Redesigning a minibinder around an exposed phenylalanine

The most distinctive residue of this site is a phenylalanine near the start of the target chain, on a loop where positively charged residues flank it. A binder has to offer this ring a greasy pocket while also dealing with the charge around it. The target is an IPExxxVDY family protein from Bacteroidia, and the binder is a four-helix minibinder of 92 residues.

Target sequence: MPKRSFRPDPLDYTDVAFFSIVGQMPDYKMAHKLNRAMGMKFRKVSDLPVYTKDSPVICSLYYFYDEIFRIKYFIIKNKNESGILAPGIKNVDYFLLAEDFTNHLHPSEFLQKIRSISGILAVLKVDVNILKEGKYILEDLELHRIEPMPQ

Starting binder sequence: GRREVRREVKAIAREAFEASVRSFARRNFPGDEARQFAEAALEMLDDDGVDRLADILVPLLKRHGVDDAAGRRALVERWVESSVDRALLKIY

Modelled complex:
């Protein structure tokens, strides 16, 4: 059994990888391009409300669960009708987040594949502890209900 | 007041932790193995862990504007369940 006490902290991120993507395109196109390049099945799910101030920023959200490696992937739009999720990094169009990382994600190969996608100008791994909104994103994503795949 | 909310959140968090651990065990282990896993995993939450949960959940409730008992219970239960599932998946 586990030797450690349960100490939940969304900012203690040994199981989270966070990437920023510069690439202007509609959300459905970003999801499609990632699906083709990475062999994933991102699908649109209910928009993610992130509470940073009095009213939330309502973010377009796509979801994919990799059943083989048990990794949850999210595409989160930075620039939304209701506002910009992380206004301090205005050039970023999307965040890509991987949860329940079990040491099967190979970051250099992952980034190399994404960088090769037409329309993506830049992708960087981000230390979510440095991102001002990082805590709010992770906390609110923890609350977010992901509808199961109809089947 | 605020002291009462924190005490309420801690109580709900303890209940949610136990329920979430037992639910995870039932979904992932057969019969008596589920019980053995759950009893061992329940030892993972101590007073410091509950204080840490409250340190996260009380501001989270405020940030979301949750100001009634039903809303607090729902948010705390949802957050704790998700957090426990993630933690236990790392252990098996």
């Amino acid at each position: 059994m586990p030797k450690r006490s349960f100490r939940p902290d969304p900012l203690d991120y040994t199981d989270v990888a966070f990437f920023s993507i510069v690439g202007q395109m509609p959300d459905y196109k970003m999801a499609h391009k990632l699906n083709r390049a990475m062999g994933m099945k991102f699908r649109k799910v209910s928009d993610l409300p992130v509470y940073t101030k009095d009213s939330p920023v309502i973010c377009s959200l796509y979801y994919f669960y990799d059943e083989i490696f048990r990794i949850k992937y999210f595409i989160i739009k930075n620039k939304n009708e209701s506002g910009i999720l992380a206004p301090g990094i205005k050039n970023v169009d999307y965040f890509l987040l991987a949860e329940d990382f079990t040491n099967h994600l190979h970051p250099s190969e992952f980034l190399q594949k994404i960088r090769s996608i037409s329309g993506i100008l830049a992708v960087l791994k981000v230390d979510v502890n440095i991102l001002k909104e990082g805590k709010y994103i992770l906390e609110d994503l923890e609350l977010h209900r992901i509808e199961p795949m109809p089947q | 007041g605020r002291r009462e909310v924190r005490r309420e959140v801690k109580a709900i968090a303890r209940e949610a932790f136990e329920a979430s651990v037992r639910s995870f065990a039932r979904r992932n282990f057969p019969g008596d193995e589920a019980r053995q896993f759950a009893e061992a995993a329940l030892e993972m939450l101590d007073d410091d862990g509950v204080d840490r949960l409250a340190d996260i959940l009380v501001p989270l409730l405020k940030r979301h504007g949750v100001d009634d008992a039903a809303g607090r219970r729902a948010l705390v239960e949802r957050w704790v369940e998700s957090s426990v599932d993630r933690a236990l998946l790392k252990i098996y």

Every structure and every verdict on binding here is computed; nothing has been measured.

The phenylalanine is the target's Phe6, with Arg4 and Arg7 close by and Pro8, Asp9 and Pro10 just beyond. In the starting model, the binder's Phe17, Met44, Leu53, Val84 and Ala87 gather around Phe6. The binder's Asp46 and Asp48 form salt bridges with Arg7. Farther along, helices 3 and 4 meet an acidic stretch of the target, Glu139, Asp140 and Glu142, beside the greasy Leu143. Each candidate below is compared with the incumbent, the best design so far.

Consider first the binder carrying alanine in place of Arg86, which is predicted to underperform the incumbent in binding the target. Arg86, on helix 4, forms a salt bridge with the target's Glu142. Alanine only touches Phe101. The likely reason is the lost charge pairing, which a small neutral side chain cannot replace. The starting design remains the incumbent.

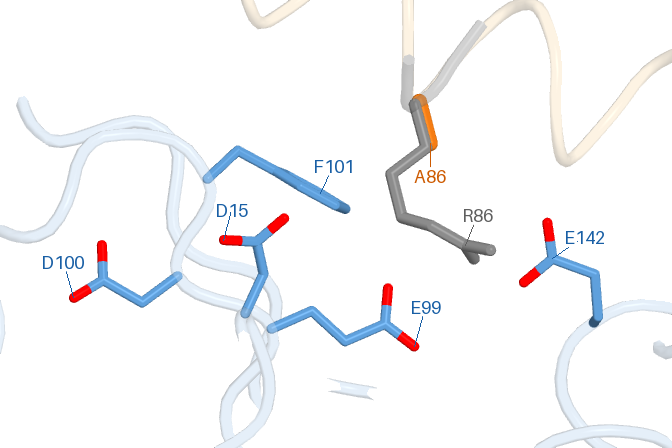
Alanine (orange) in place of the binder's Arg86 (gray), with the target's Asp15, Glu99, Asp100, Phe101 and Glu142 in blue. Each close-up shows one of several predicted models, with close polar atoms joined by dashes; the text goes by what most predictions agree on, which may be fewer bonds.

All told, the variant with phenylalanine in place of both Trp79 and Leu89 is predicted to bind the target more strongly than the incumbent. Both positions are on helix 4. Phe79 keeps the tryptophan's contacts with Glu142 and Leu143 but gives up Pro8 and Pro10. Phe89 lies against Arg70, where leucine had little contact, and its backbone hydrogen-bonds to Arg70. The added aromatic surface at 89 may help, though the pair was not separated. Both substitutions are carried forward.

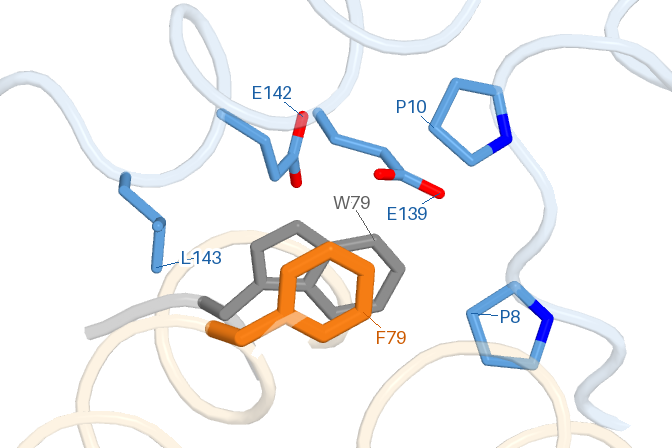
Phenylalanine (orange) in place of the binder's Trp79 (gray), with the target's Pro8, Pro10, Glu139, Glu142 and Leu143 in blue.

According to the structural model, arginine in place of Ser83 increases predicted binding to the target. Ser83, on helix 4, touches Phe6 and hydrogen-bonds to Glu142. The longer arginine keeps contact with both, forms a salt bridge with Glu142, and reaches Tyr13 and the backbone of Asp9 with hydrogen bonds. A positive charge facing an acidic residue probably accounts for the gain, and here a single substitution earns it. Arg83 joins the incumbent.

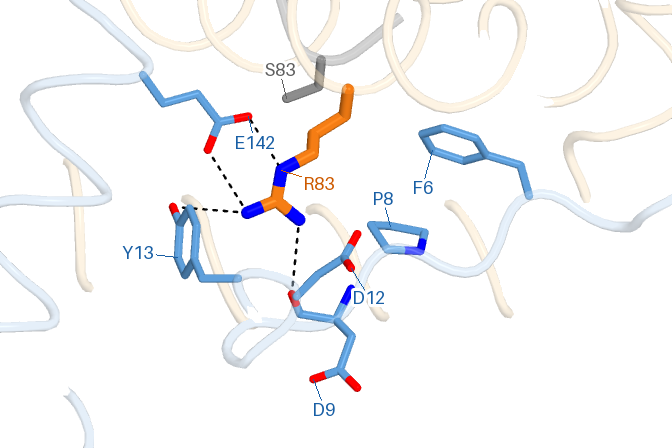
Arginine (orange) in place of the binder's Ser83 (gray), with the target's Phe6, Pro8, Asp9, Asp12, Tyr13 and Glu142 in blue.

In terms of predicted binding, the combination of tyrosine in place of Met44, lysine in place of Leu45, glutamate in place of Arg52 and arginine in place of Leu75 is a large step backward from the incumbent. The model cannot place this candidate reliably on the target, so there are no new contacts to read. One plausible contributor is Arg75, which puts charge where leucine had rested against the target's greasy Leu143. The incumbent is unchanged.

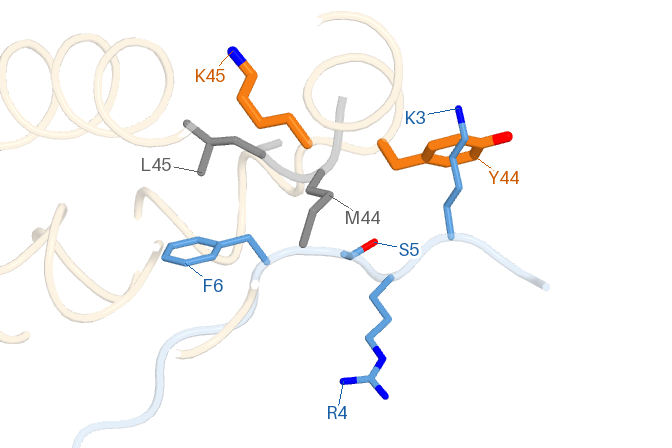
Tyrosine and lysine (orange) in place of the binder's Met44 and Leu45 (gray), laid onto the earlier design's pose, with the target's Lys3, Arg4, Ser5 and Phe6 in blue.

For the variant with lysine in place of Ala40, tyrosine in place of Asp46, threonine in place of Asp48 and valine in place of Lys90, the interface with the target is predicted to bind worse than the incumbent's. Asp46 and Asp48 lose their salt bridges with Arg7, and Lys90 loses its own with Asp15. The binder also settles differently, and Leu53 leaves Phe6. Removing opposite charges from around Arg7 and Asp15 is the likely cause, though the shares cannot be divided. None of the four is kept.

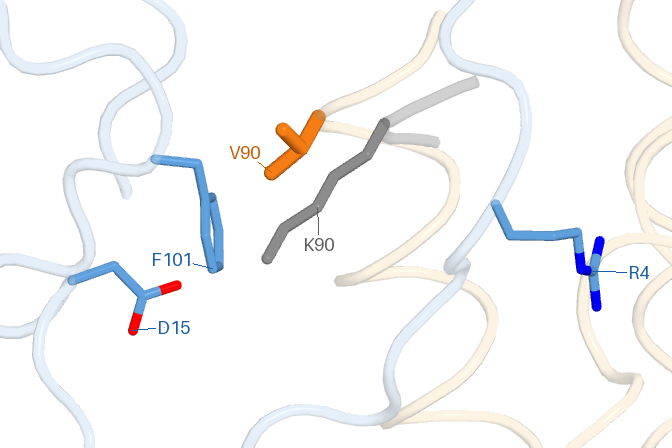
Valine (orange) in place of the binder's Lys90 (gray), with the target's Arg4, Asp15 and Phe101 in blue.

Next comes the binder carrying arginine in place of Phe37, which is predicted to match the incumbent in binding the target. Position 37, on helix 2, has no lasting contact with the target before or after the change. That probably explains why even a swap from greasy to charged matters little. The incumbent keeps Phe37.

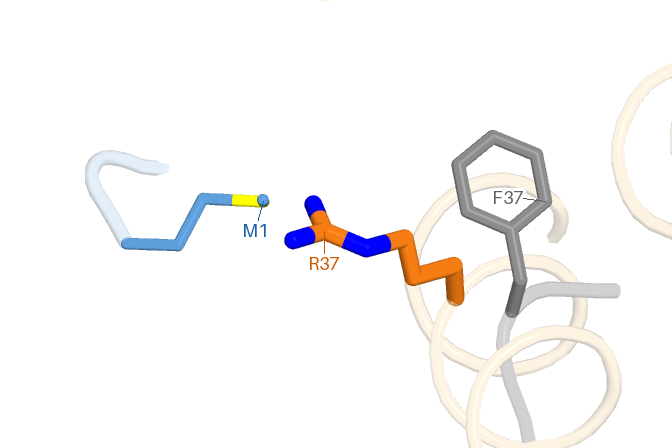
Arginine (orange) in place of the binder's Phe37 (gray), with the target's Met1 in blue.

All told, the variant with isoleucine in place of Leu45 is predicted to bind the target more weakly than the incumbent. Residue 45 sits in the loop after helix 2. Isoleucine actually touches Phe6 more than leucine did, but its neighbor Met44 loses both its contact with Arg4 and its backbone-to-backbone hydrogen bond with Phe6. The disturbed neighbor may be what costs binding. Leu45 stays.

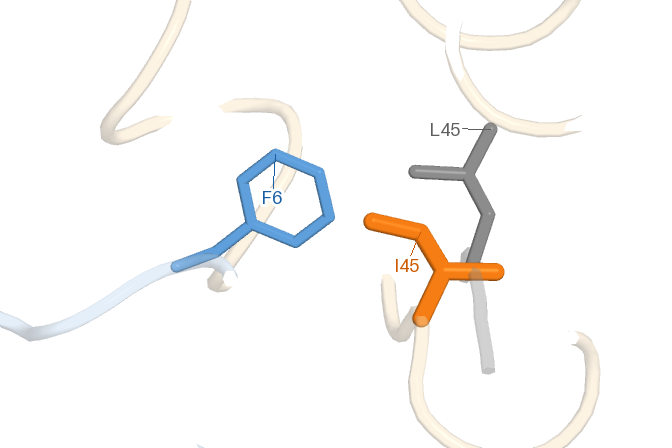
Isoleucine (orange) in place of the binder's Leu45 (gray), with the target's Phe6 in blue.

According to the structural model, leucine in place of Ala40, arginine in place of Ile56, histidine in place of Ser82 and leucine in place of Arg86 together decrease predicted binding relative to the incumbent. Ile56, on helix 3, rests against Pro8, Asp9 and Pro10. Arg56 keeps only Pro10 of these; it pairs with Glu139 but comes near the like-charged Lys135. Leu86 gives up salt bridges with Asp12 and Glu142, while His82 keeps serine's contacts. Lost charge pairing at 86 is a reasonable suspect, but the set is not untangled. The incumbent stands.

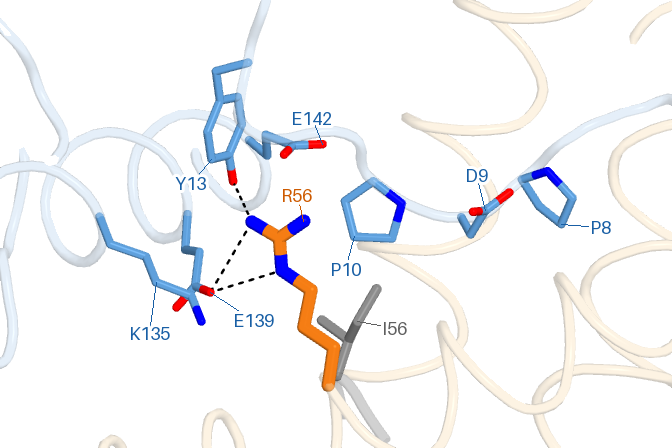
Arginine (orange) in place of the binder's Ile56 (gray), with the target's Pro8, Asp9, Pro10, Tyr13, Lys135, Glu139 and Glu142 in blue.

In terms of predicted binding, glutamate in place of Met44 with tyrosine in place of Ala87 is neither a gain nor a loss relative to the incumbent. Glu44 keeps the backbone bond to Phe6 and adds a salt bridge with Arg4. Tyr87, on helix 4, covers Arg4 as well as Phe6, but nearby Val84 lets go of Phe6. The new contacts and the lost one may roughly cancel. Neither substitution is adopted here.

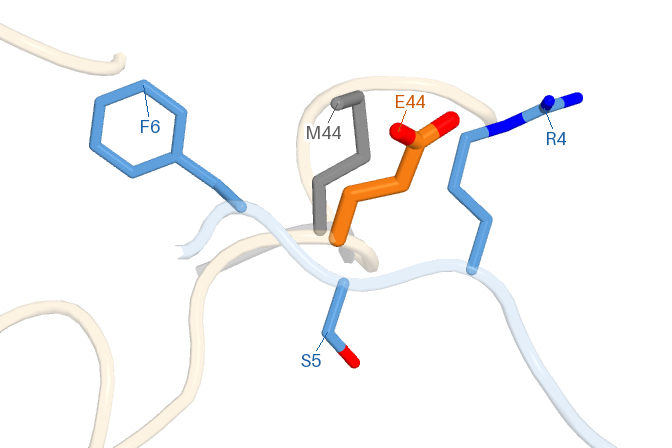
Glutamate (orange) in place of the binder's Met44 (gray), with the target's Arg4, Ser5 and Phe6 in blue.

For the variant with glutamine in place of Arg63 and arginine in place of Glu81, the interface is predicted to bind worse than the incumbent's. Arg63, on helix 3, touches Tyr51 and Tyr136 and forms salt bridges with Glu139 and Asp140. Glutamine keeps the tyrosine contacts and the hydrogen bond to Tyr51's backbone but, being neutral, loses both salt bridges. On helix 4, Arg81 loses Glu81's salt bridge with Arg145. Weaker charge pairing fits the result, with the blame unassigned. The incumbent is retained.

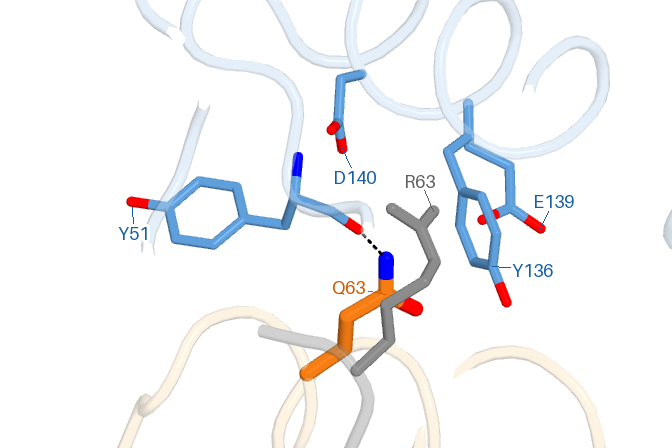
Glutamine (orange) in place of the binder's Arg63 (gray), with the target's Tyr51, Tyr136, Glu139 and Asp140 in blue.

Now take the binder carrying valine in place of Met44 and alanine in place of Gly49, which is predicted to underperform the incumbent in binding the target. Val44 touches Phe6 but loses Arg4 and the backbone bond to Phe6. Ala49, at the start of helix 3, has no lasting contact, and Leu53 leaves Phe6. The shorter side chain at 44 may hold this edge less well, but the two changes are not separated. Both are dropped.

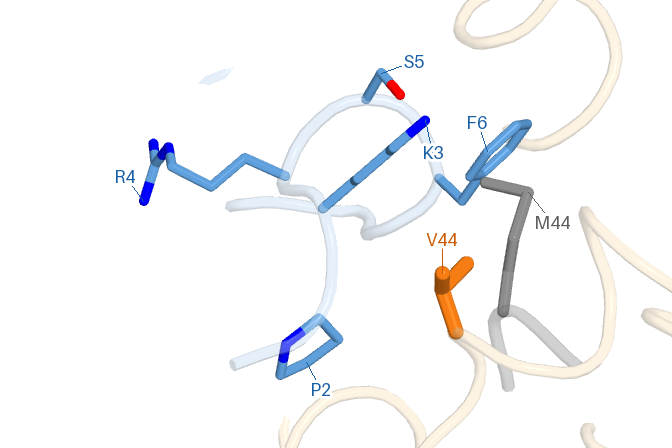
Valine (orange) in place of the binder's Met44 (gray), with the target's Pro2, Lys3, Arg4, Ser5 and Phe6 in blue.

All told, the variant with tyrosine in place of Leu45, leucine in place of Ile56, lysine in place of Arg78 and histidine in place of Phe89 is predicted to bind the target far more weakly than the incumbent. Leu56 leaves Pro8, Asp9 and Pro10. Lys78 still touches Leu143 but loses arginine's hydrogen bonds to the backbone of Glu142 and Leu143. His89 loses Arg70 and Phe101. Losses this widespread plausibly add up, and no single one can be blamed. The incumbent holds.

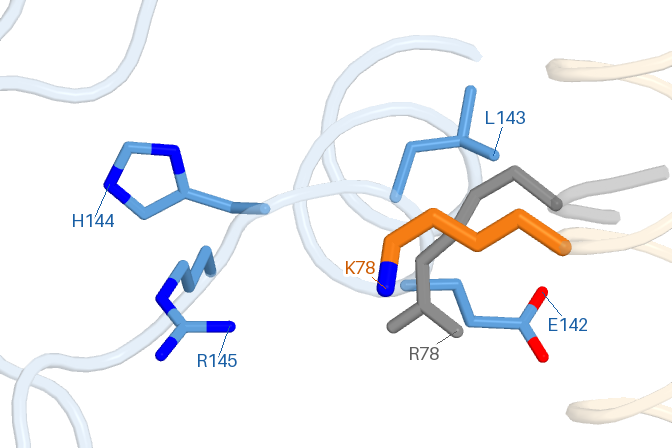
Lysine (orange) in place of the binder's Arg78 (gray), with the target's Glu142, Leu143, His144 and Arg145 in blue.

According to the structural model, glutamate in place of Arg52 with isoleucine in place of Leu60 leaves predicted binding about where the incumbent has it. Both sit on helix 3. Arg52 lies near the like-charged Arg7, whereas Glu52 forms a salt bridge with it. Ile60 keeps Glu139 but loses Leu143. The better charge match may be offset by the lost greasy contact. Neither change is taken up.

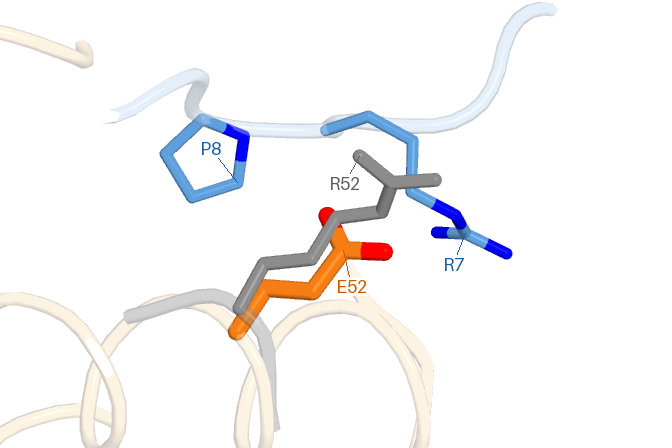
Glutamate (orange) in place of the binder's Arg52 (gray), with the target's Arg7 and Pro8 in blue.

In terms of predicted binding, methionine in place of Arg52 with tyrosine in place of Arg63 is a step backward from the incumbent. Met52 keeps the contacts with Arg7 and Pro8. Tyr63 still meets Tyr51 and Tyr136 but, without a positive charge, forfeits the salt bridges with Glu139 and Asp140. That loss is the likelier cause, though the pair was tried only together. The incumbent is untouched.

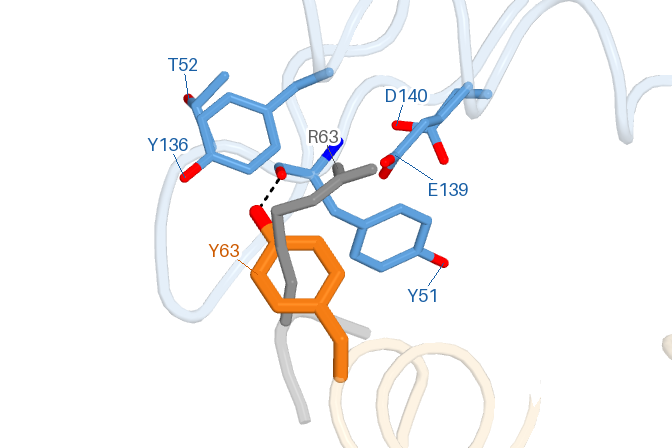
Tyrosine (orange) in place of the binder's Arg63 (gray), with the target's Tyr51, Thr52, Tyr136, Glu139 and Asp140 in blue.

For the variant with glutamate in place of Met44, isoleucine in place of Leu60, tyrosine in place of Ala87 and histidine in place of Ile91, the interface is predicted to bind better than the incumbent's. Glu44 and Tyr87 again lie along the Arg4 and Phe6 edge, and Ile60 again keeps only Glu139. His91, near the end of helix 4, touches Arg4 as isoleucine did and adds a hydrogen bond to it. That polar contact may contribute, but the gain belongs to the set. All four are carried forward.

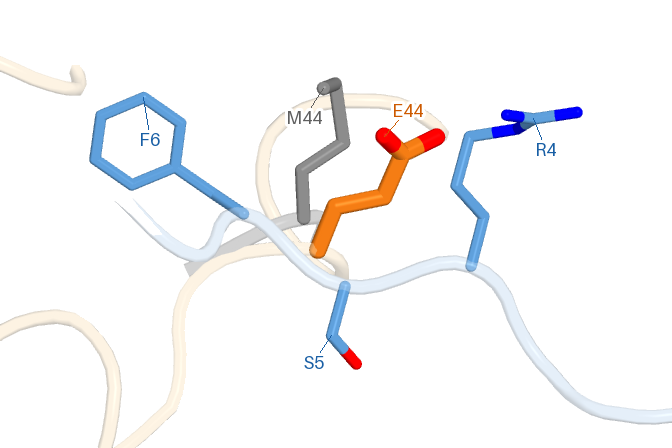
Glutamate (orange) in place of the binder's Met44 (gray), with the target's Arg4, Ser5 and Phe6 in blue.

Then there is the binder carrying tyrosine in place of Arg78 and glutamate in place of Ser82, which is predicted to fall far short of the incumbent in binding the target. Tyr78 keeps Leu143 and Arg145 and trades a hydrogen bond to Leu143's backbone for one to His144's. Glu82 loses serine's hydrogen bond to Glu142. Setting one negative charge beside another probably hurts, although the two changes are not isolated. Both are rejected.

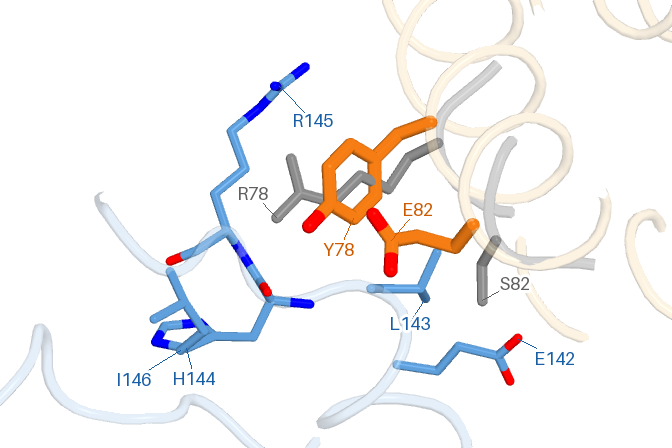
Tyrosine and glutamate (orange) in place of the binder's Arg78 and Ser82 (gray), with the target's Glu142, Leu143, His144, Arg145 and Ile146 in blue.

All told, the variant with isoleucine in place of Leu45 and asparagine in place of Asp85 is predicted to bind the target no differently from the incumbent. Ile45 touches Phe6 just as leucine does, and this time residue 44 keeps its place. Position 85 has no lasting contact either way. His91 loses its hydrogen bond to Arg4, with no visible penalty. The similar greasy contact at 45 may explain the tie. Neither substitution is kept.

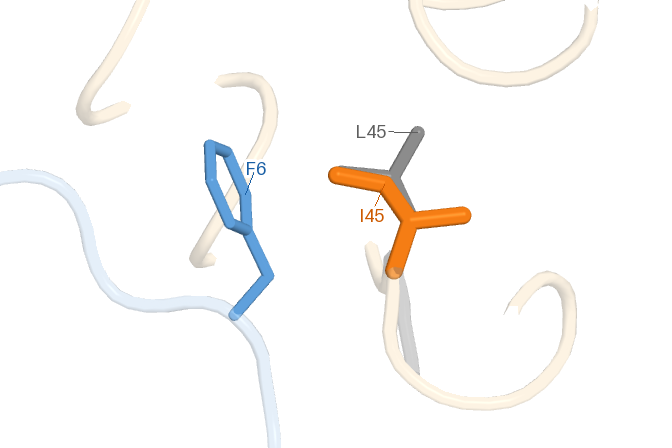
Isoleucine (orange) in place of the binder's Leu45 (gray), with the target's Phe6 in blue.

The overall best is therefore the incumbent with Glu44, Ile60, Phe79, Arg83, Tyr87, Phe89 and His91, predicted to bind far better than the starting design.

Final binder sequence: GRREVRREVKAIAREAFEASVRSFARRNFPGDEARQFAEAALEELDDDGVDRLADILVPILKRHGVDDAAGRRALVERFVESRVDRYLFKHY

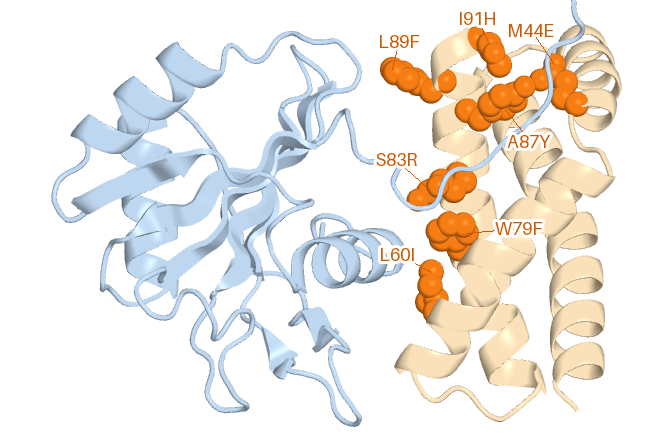
The whole final complex, with the target in pale blue, the binder in pale orange, and the side chains that differ from the start as orange spheres.

What, then, does this target want from a binder? The predictions favor greasy contact around Phe6 and the neighboring prolines, with Leu53 and Ile56 on helix 3; both replacements tried at 56 came in losing sets. Along the acidic stretch they favor arginine. The evidence is clearest at 83 and 86, where single substitutions were tested, and more tentative at 63 and 78, where every replacement lost but always in company. Opposite Arg7, acidic residues at 46 and 48 look worth keeping, and position 52 tolerates glutamate. Phenylalanine at 79 and 89 is favored as a pair, as is the group of Glu44, Ile60, Tyr87 and His91, without proof that each member matters. Leucine is the safer choice at 45, since isoleucine lost once and tied once. Things to avoid are neutral side chains where an arginine faces Glu139, Asp140 or Glu142, and, more tentatively, acid at 82 or a charge at 75 against Leu143. Positions 37 and 85, away from the target, appear to offer little either way.